# Designing a minibinder for an Aha1-like domain

A tryptophan on a strand of the target lies at the heart of this site, between a nonpolar helical surface and loops rich in charged residues. The target is the Activator of Hsp90 ATPase homologue 1/2-like C-terminal domain-containing protein from Bacteroidota, and the binder is an 81-residue helical minibinder. All structures here are predicted, and every verdict on binding is computed from their interfaces rather than measured.

Target sequence: MIHRIVEKSIMIHVKPEIVWQVFTNARLTRQMGGEYVTDWKTGSAFGWKGLDGRMYTNGKILDLVPGKMIRHDLLNDCNSKEQTAVITYHFHEKQGSTLLQAREEIMYAVTEKQYREVSQGWNAALEAVKQIAEANNIP

Starting binder: DDDDDDDERRNRRLVRKVSRFVDENLDNLDKISPDDLEDFVSAVYDRIDSILDPENRKHQAWFFFQLRRYILRKVAKLRKQ

Modelled complex:
Amino acid sequence: MIHRIVEKSIMIHVKPEIVWQVFTNARLTRQMGGEYVTDWKTGSAFGWKGLDGRMYTNGKILDLVPGKMIRHDLLNDCNSKEQTAVITYHFHEKQGSTLLQAREEIMYAVTEKQYREVSQGWNAALEAVKQIAEANNIP
Amino acid sequence: DDDDDDDERRNRRLVRKVSRFVDENLDNLDKISPDDLEDFVSAVYDRIDSILDPENRKHQAWFFFQLRRYILRKVAKLRKQ
């Protein structure tokens, strides 16, 4: 059951292929403090491992269109089947730039304060992707 | 470049400090009274924010965003019990 939805977007002044690499190229992803552990295939495990070696998220890729869209869930923990969120990223090309849209469907109860923190966290997270992508414009 | 290596090392130390903080506090969540849970979670979030330096660590926002989500999921699990 969806309790809350956060939907945020940011304009990134590089092509989608480069923004995509911030997620998929560990050299760039590690600038955000970790990397994804996945083979980038629909149905596969999808988790974010911090530089400390801890898996902070666990989930599965629900749908994937390379360079255009990632949809994955988050599970309560590595042994749980319970979805705590579904996250969708869209990488829309806009005349040589990218409109990166992120949507999180939160499946658990959160306080208004916690919801605001998640929403502000998305703003900061998208800004980090933008800065890395624009600083590392490598074809 | 040596600057990139220094940034990597600073990031690792900060991440490990936050990870220890999470371990020390999240391992004890099931021992917190339900009446005190919200105040405890708020204090954990405030301490994470005090460790972060957003002006020097804009690239770290993603890591700390994932950490906050991790905490929220742990809290949600406890509230279902």
């Amino acid at each position: 059951m969806i309790h809350r939805i956060v939907e945020k977007s940011i304009m990134i002044h590089v092509k989608p292929e480069i923004v995509w690499q911030v997620f998929t190229n560990a050299r760039l992803t590690r600038q955000m403090g970790g990397e994804y552990v996945t083979d980038w295939k629909t149905g596969s495990a999808f988790g974010w491992k911090g530089l400390d070696g801890r898996m902070y998220t666990n989930g599965k890729i629900l749908d994937l269109v390379p360079g255009k869209m990632i949809r994955h869930d988050l599970l309560n923990d590595c042994n749980s089947k319970e979805q705590t969120a579904v996250i969708t990223y869209h990488f829309h090309e806009k005349q040589g730039s990218t409109l990166l849209q992120a949507r999180e469907e939160i499946m658990y109860a959160v306080t208004e304060k916690q919801y605001r923190e998640v929403s502000q966290g998305w703003n900061a997270a998208l800004e980090a992707v933008k800065q890395i992508a624009e600083a590392n414009n490598i074809p | 470049d040596d600057d990139d290596d220094d940034d990597e090392r600073r990031n690792r130390r900060l991440v490990r400090k936050v990870s220890r903080f999470v371990d020390e506090n999240l391992d004890n969540l099931d021992k917190i009274s339900p009446d005190d849970l919200e105040d405890f979670v708020s204090a954990v979030y405030d301490r994470i924010d005090s460790i972060l330096d957003p002006e020097n660590r804009k690239h770290q926002a993603w890591f700390f965003f994932q950490l906050r989500r991790y905490i929220l999921r742990k809290v949600a699990k406890l509230r279902k019990q």

Each variant edits the baseline, meaning the best binder so far.

## 1. Arg69Ile

Arg69, on binder helix 3, forms a salt bridge with target Glu104. When Arg69Ile is introduced, the predicted complex is about as tight as before. Isoleucine rests against target Thr57 and Leu74, and this packing may offset the lost charge pair. The edit is not kept.

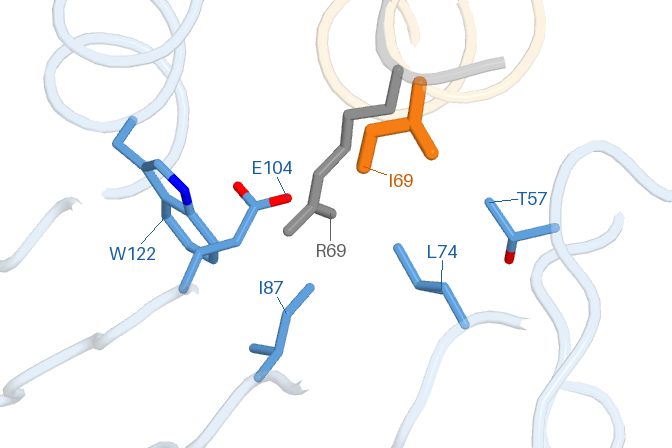
Arg69Ile, with the old side chain gray, the new one orange, and target residues including Thr57, Leu74 and Glu104 blue. Each close-up shows one of several predicted models, with close polar atoms joined by dashes; the text goes by what most predictions agree on, which may be fewer bonds.

## 2. Asn11Gln, Arg12Val, Phe63Leu

On helix 1, Asn11 grazes the target, while Arg12 lies near target Arg30 and both touches and hydrogen-bonds Leu51. Phe63, on helix 3, meets target Trp48 and Tyr56. The binder bearing these edits is predicted to perform like the baseline, which stays. Gln11 remains peripheral, Val12 still touches Leu51, and Leu63 keeps only a backbone bond to target Met32. Relief of charge repulsion may balance the lost contacts.

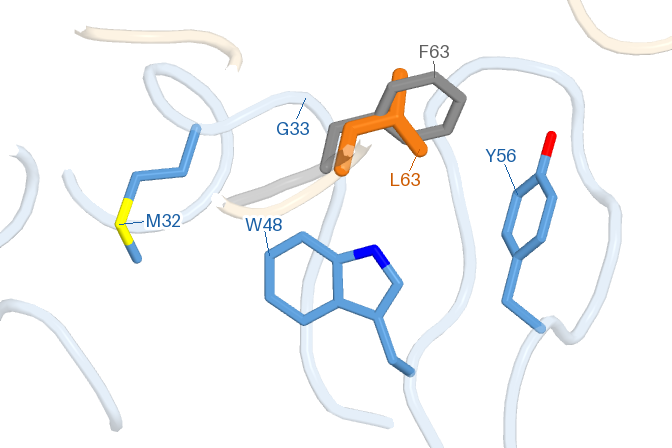
Phe63Leu beside target Met32, Trp48 and Tyr56.

## 3. Leu67Gln, Arg73Gln

On helix 3, Leu67 leans on target Tyr56, while Arg73 bonds to that residue's backbone and touches target Thr84 and Tyr108. In a word, the prediction is neutral. Gln67 hydrogen-bonds Tyr56 and Gln73 hydrogen-bonds Thr84, apparently an even trade. Neither is kept.

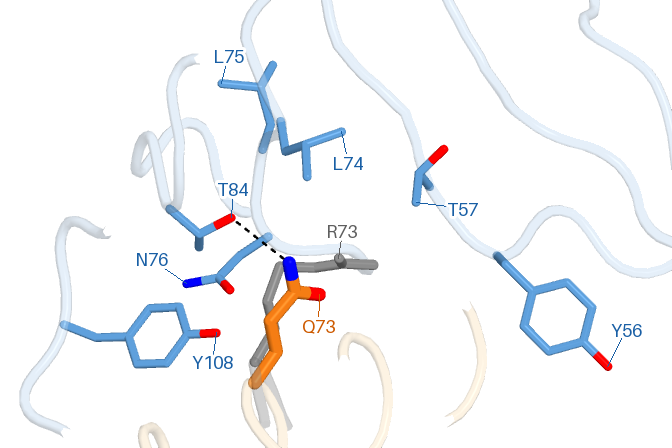
Arg73Gln among target Tyr56, Thr84 and Tyr108.

## 4. Lys58Val, Trp62Val

Early in helix 3, Lys58 touches target Gln131, and Trp62 fills a nonpolar patch that includes target Met32, Trp48, Trp122 and Ala125. With these edits, the binder is expected to bind more tightly, and both enter the baseline. Val58 lies against target Glu127, Ala128 and Gln131, while Val62 touches just Met32 and Ala125. Tryptophan may have crowded the patch, though neither edit is tested alone.

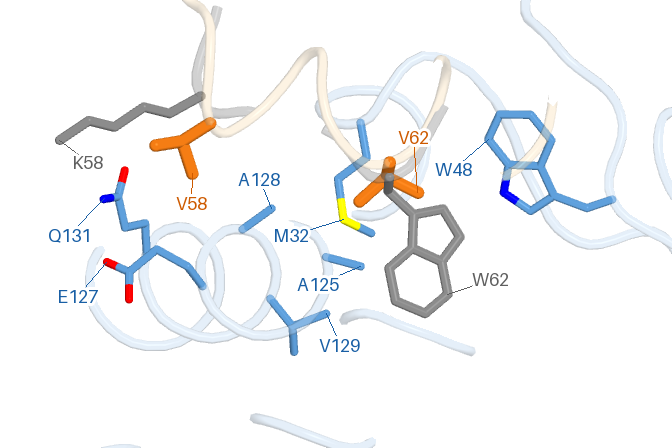
Trp62Val and Lys58Val facing target Met32, Ala125, Ala128 and Gln131.

## 5. Phe63Tyr

Binder Phe63 sits against target Gly33, Trp48 and Tyr56. Phe63Tyr seems to leave predicted affinity intact and is not kept. Tyrosine adds a hydrogen bond to Tyr56, which may only repay the cost of taking its hydroxyl out of water.

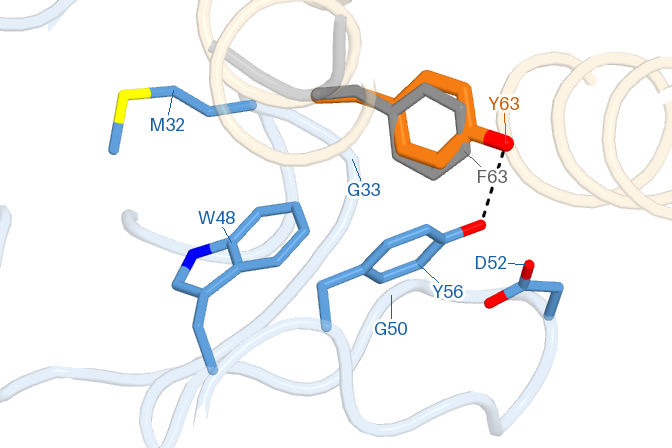
Phe63Tyr with target Gly33, Trp48 and Tyr56.

## 6. Tyr45Leu, Phe63Tyr, Leu67Phe

Tyr45, on helix 2, rests on target Glu117, while Phe63 and Leu67 share target Tyr56. This variant's affinity is estimated to be lower than the baseline's. Leu45 nearly loses Glu117, and both new rings meet Tyr56. Since Phe63Tyr alone is neutral, lost packing at position 45 or crowding from Phe67 is the likelier cause.

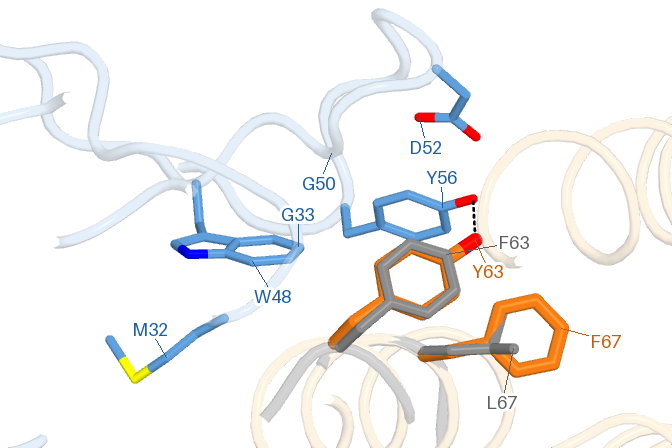
Phe63Tyr and Leu67Phe near target Trp48 and Tyr56.

## 7. Leu26Met, Val58Thr, Phe63Leu

Leu26, on helix 1, brushes target Arg54. Val58 touches target Glu127, Ala128 and Gln131, and Phe63 meets target Trp48 and Tyr56. When these edits are introduced, the modelled complex is about equally tight, so the baseline stays. Met26 makes no lasting contact, Thr58 adds a hydrogen bond to Gln131, and Leu63 loses the aromatic packing. Binder Val62 now reaches Trp48, perhaps compensating.

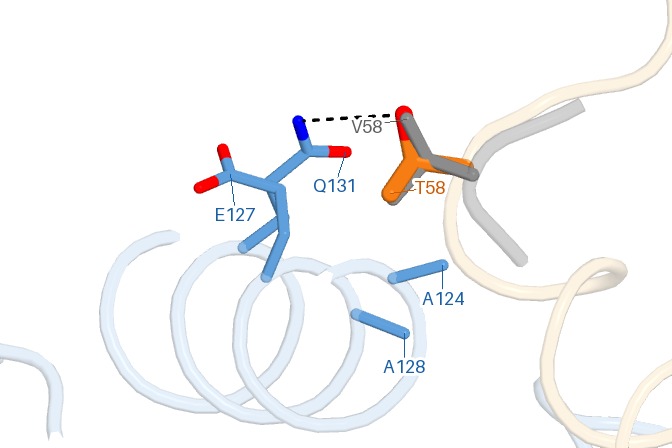
Val58Thr beside target Glu127, Ala128 and Gln131.

## 8. Phe63Tyr, Ala76Ile, Lys77Thr

Phe63 lies on target Trp48 and Tyr56. Late in helix 3, Ala76 touches target Tyr108 and Lys77 pairs with target Asp77. The binder bearing these edits is computed to match the baseline, which stays. Tyr63 bonds to Tyr56, Ile76 keeps Tyr108, and Thr77 gives up the salt bridge, suggesting that this charge pair is dispensable here.

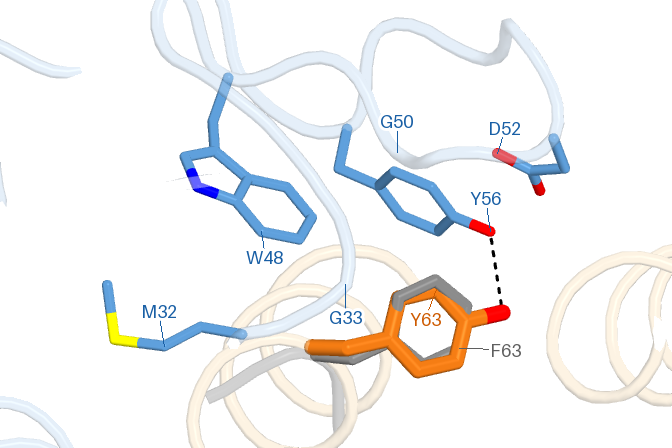
Phe63Tyr near target Met32, Trp48 and Tyr56.

## 9. Asp27Gly, Ala61Gly, Phe63Tyr

Asp27, in a binder loop, has no stable partner on the target. Ala61, on helix 3, touches target Ala124, and Phe63 meets target Trp48 and Tyr56. Summed up in a word, the prediction is better, and all three edits carry forward.

Gly27 makes no stable contact either, Gly61 only grazes Ala124, and Tyr63 hydrogen-bonds Tyr56. Elsewhere, binder Asn11 gains a bond to the backbone of target Gln31. Tyrosine alone is neutral, so one or both glycines probably contribute, perhaps by letting the helices settle differently.

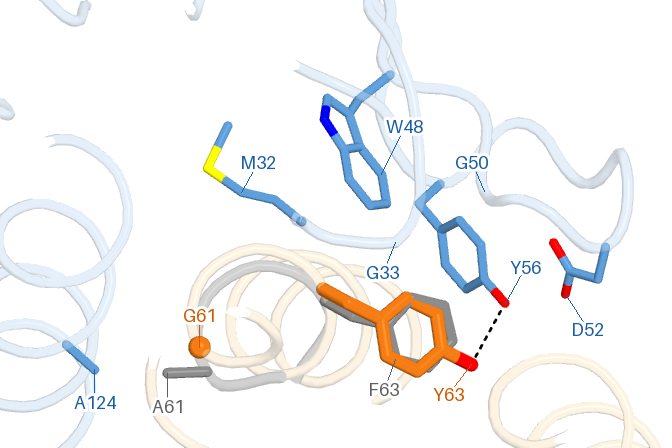
Phe63Tyr and Ala61Gly with target Trp48, Tyr56 and Ala124.

## 10. Val62Ile

Binder Val62 now nestles against target Met32, Trp48 and Ala125. With Val62Ile, the binder is expected to bind less tightly. Isoleucine touches the same residues, so the contacts do not explain the loss, though space may be limited.

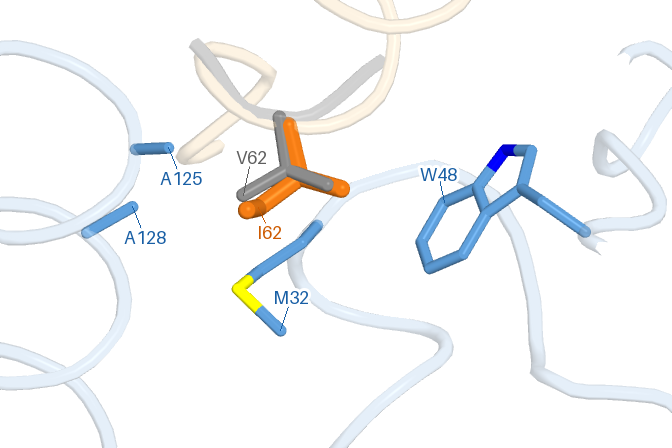
Val62Ile among target Met32, Trp48 and Ala125.

## 11. Arg68Tyr

Arg68, on helix 3, only skims target Glu117. Arg68Tyr seems to diminish predicted affinity. Tyrosine hydrogen-bonds Glu117 and touches target Val118, but binder Arg69, Tyr70 and Arg73 each lose an interaction while other contacts form. That rearrangement may cost more than the ring gains.

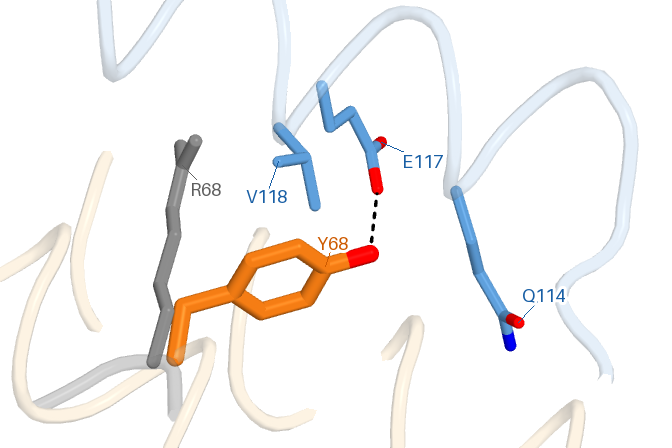
Arg68Tyr facing target Gln114, Glu117 and Val118.

## 12. Arg12Asn

Binder Arg12 lies along target Leu51. The Arg12Asn variant's affinity is estimated to be far lower than the baseline's. Short, polar asparagine hardly reaches Leu51. Valine keeps that contact in the neutral variant 2, suggesting that this pose needs nonpolar packing here more than charge.

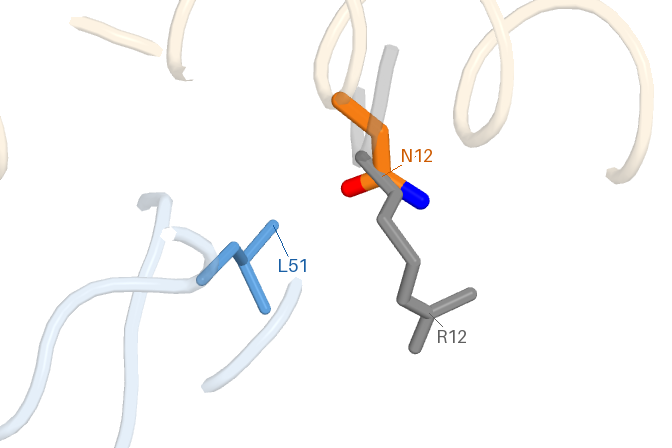
Arg12Asn beside target Leu51.

## 13. Val62Ala

Binder Val62 touches target Met32, Trp48 and Ala125. When Val62Ala is introduced, predicted binding is essentially no different, and valine stays. Alanine loses Trp48 but keeps the others. Taken with the isoleucine and tryptophan results, this suggests that the position tolerates less bulk more readily than more.

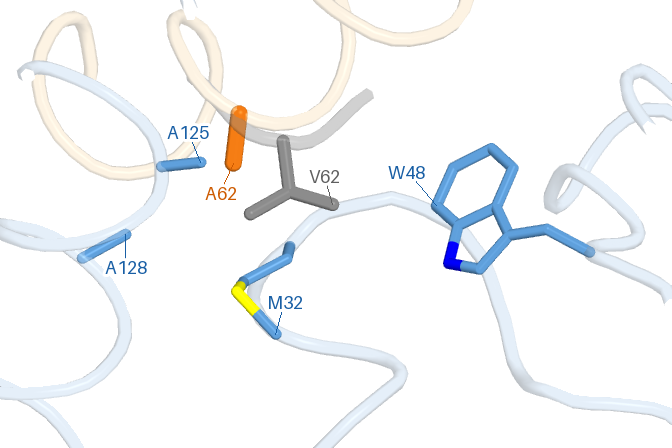
Val62Ala among target Met32, Trp48 and Ala125.

## 14. Phe65Tyr

Phe65, on helix 3, covers target Val118, Gly121 and Trp122. The binder bearing Phe65Tyr is predicted to underperform the baseline by a wide margin. Tyrosine hydrogen-bonds target Glu104 and Trp122, but trades Val118 for Ala125. Fitting the hydroxyl probably displaces the ring or costs more in lost hydration than the bonds return.

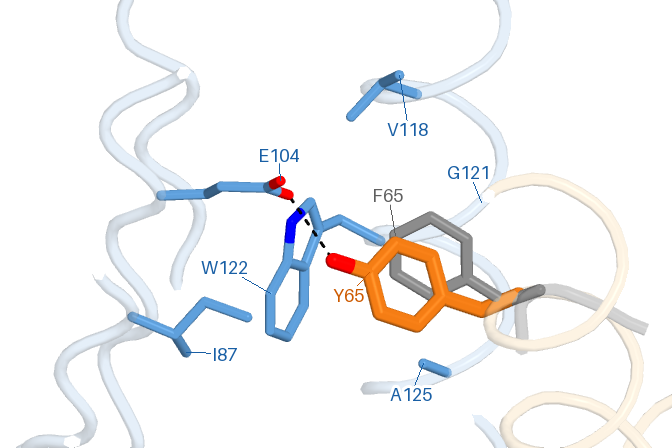
Phe65Tyr with target Glu104, Val118, Gly121 and Trp122.

## 15. Arg12Leu, Asp23Glu, Arg73Tyr

On helix 1, Arg12 touches target Leu51 and Asp23 pairs with target Arg54. Arg73 bonds to the target backbone at Tyr56 and Asn76. The one-word prediction is worse. Leu12 and Glu23 keep their partners, whereas Tyr73 moves to target Thr84 and Tyr108. Losing arginine's backbone bonds is a plausible cause, but it is not isolated.

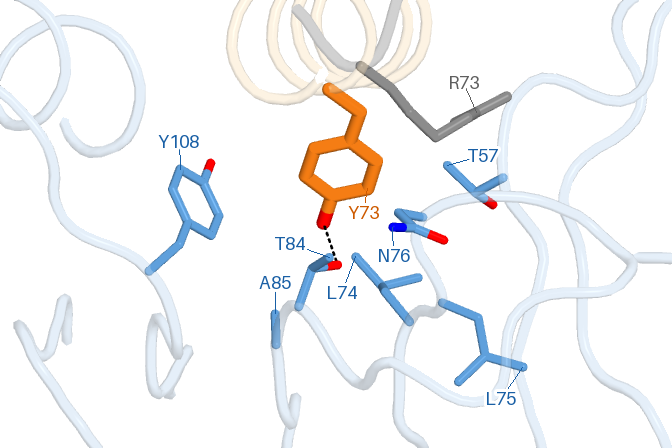
Arg73Tyr near target Asn76, Thr84 and Tyr108.

## 16. Ser19His

Ser19, on helix 1, hydrogen-bonds target Asp52 and Arg54. With Ser19His, the binder is expected to bind more tightly, and it becomes the baseline.

Histidine has no lasting target contact, and the whole binder shifts. Helix 1 leaves target Leu51, binder Glu24 bonds to target Gln114, and Asp46 on helix 2 meets Arg54. The gain probably comes from the new pose, perhaps adopted because histidine fits poorly where serine sat.

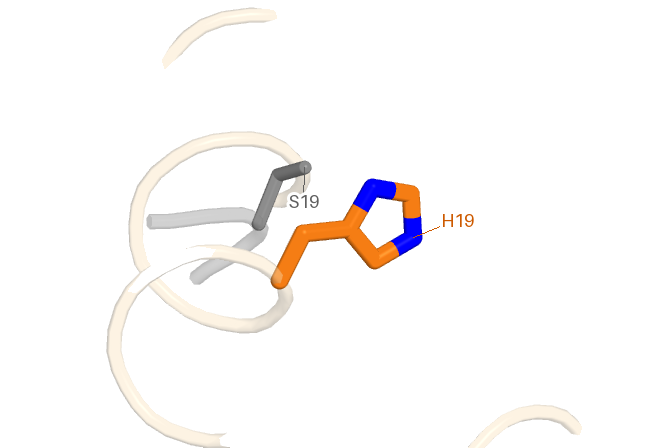
Ser19His, with the old binder laid onto the new pose and no target residue close enough to draw.

## 17. Phe65Met, Leu72Arg

On helix 3, Phe65 now covers target Val118, Gly121, Trp122 and Ala125, and Leu72 touches target Tyr108. The pair of edits seems to diminish predicted affinity sharply. Met65 loses Val118 and Gly121, Arg72 hydrogen-bonds Tyr108, and the pose shifts, restoring helix 1 to target Leu51. Losing the flat ring is a likely factor, given variant 14, though Arg72 may contribute.

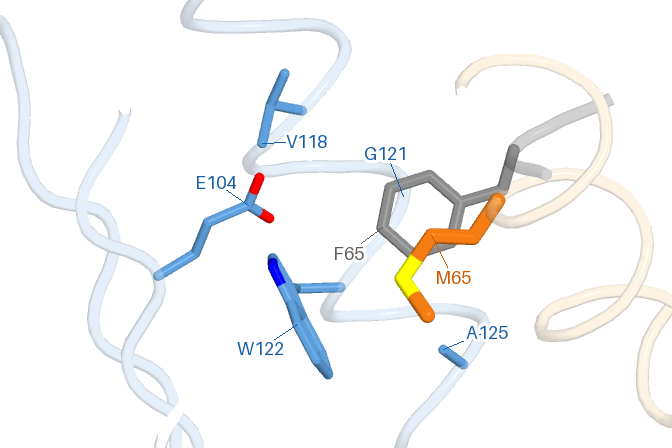
Phe65Met against target Val118, Gly121, Trp122 and Ala125.

## 18. Arg20Gln, Asp46Gln, Tyr63Phe

Arg20, on helix 1, lies near the like charge of target Lys113, and Asp46 forms a salt bridge with target Arg54. Tyr63 bonds to the target backbone at Gly33 and Leu51. This variant's affinity is estimated to be far below the baseline's. Both glutamines disengage, Phe63 retains only target Tyr56, and the pose shifts. The salt bridge and hydroxyl may anchor the baseline pose, but their shares cannot be separated.

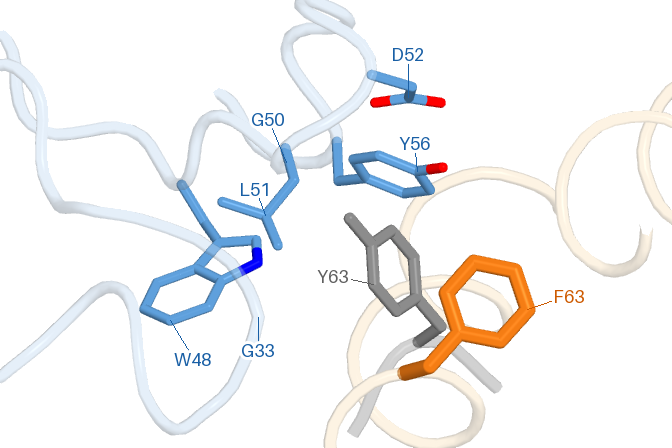
Tyr63Phe among target Gly33, Trp48, Leu51 and Tyr56.

## What the target wants

The best design is variant 16, which carries Ser19His, Asp27Gly, Lys58Val, Ala61Gly, Trp62Val and Phe63Tyr. Its interface is modelled with confidence, and it is predicted to bind far better than the start.

Final binder: DDDDDDDERRNRRLVRKVHRFVDENLGNLDKISPDDLEDFVSAVYDRIDSILDPENRVHQGVYFFQLRRYILRKVAKLRKQ

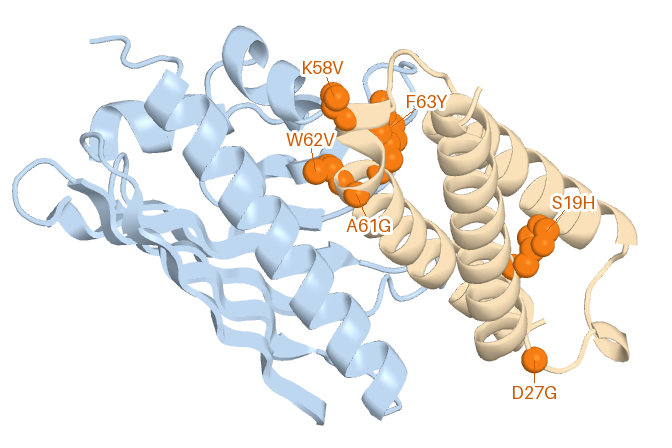
The final complex, with the target pale blue, the binder pale orange and the changed side chains as orange spheres.

The predictions favor an interface carried by binder helix 3. It has phenylalanine at 65 over target Gly121 and Trp122, a small nonpolar residue at 62 beside target Trp48, and, in the final pose, tyrosine at 63 reaching the target's loop backbone. Around this core, binder Arg68, Arg69, Arg73 and Lys80 pair with target Glu117, Glu104, Asp77 and Glu82 respectively, though not every charge appears essential. Binder Asp46 pairs with target Arg54, in a pose that His19 seems to promote indirectly.

The predictions argue against extra bulk at binder position 62, tyrosine at 65 or 68, and a short polar residue at 12 while helix 1 rests on target Leu51. Added contacts alone are a poor guide, since some variants that gain hydrogen bonds are predicted to bind less well.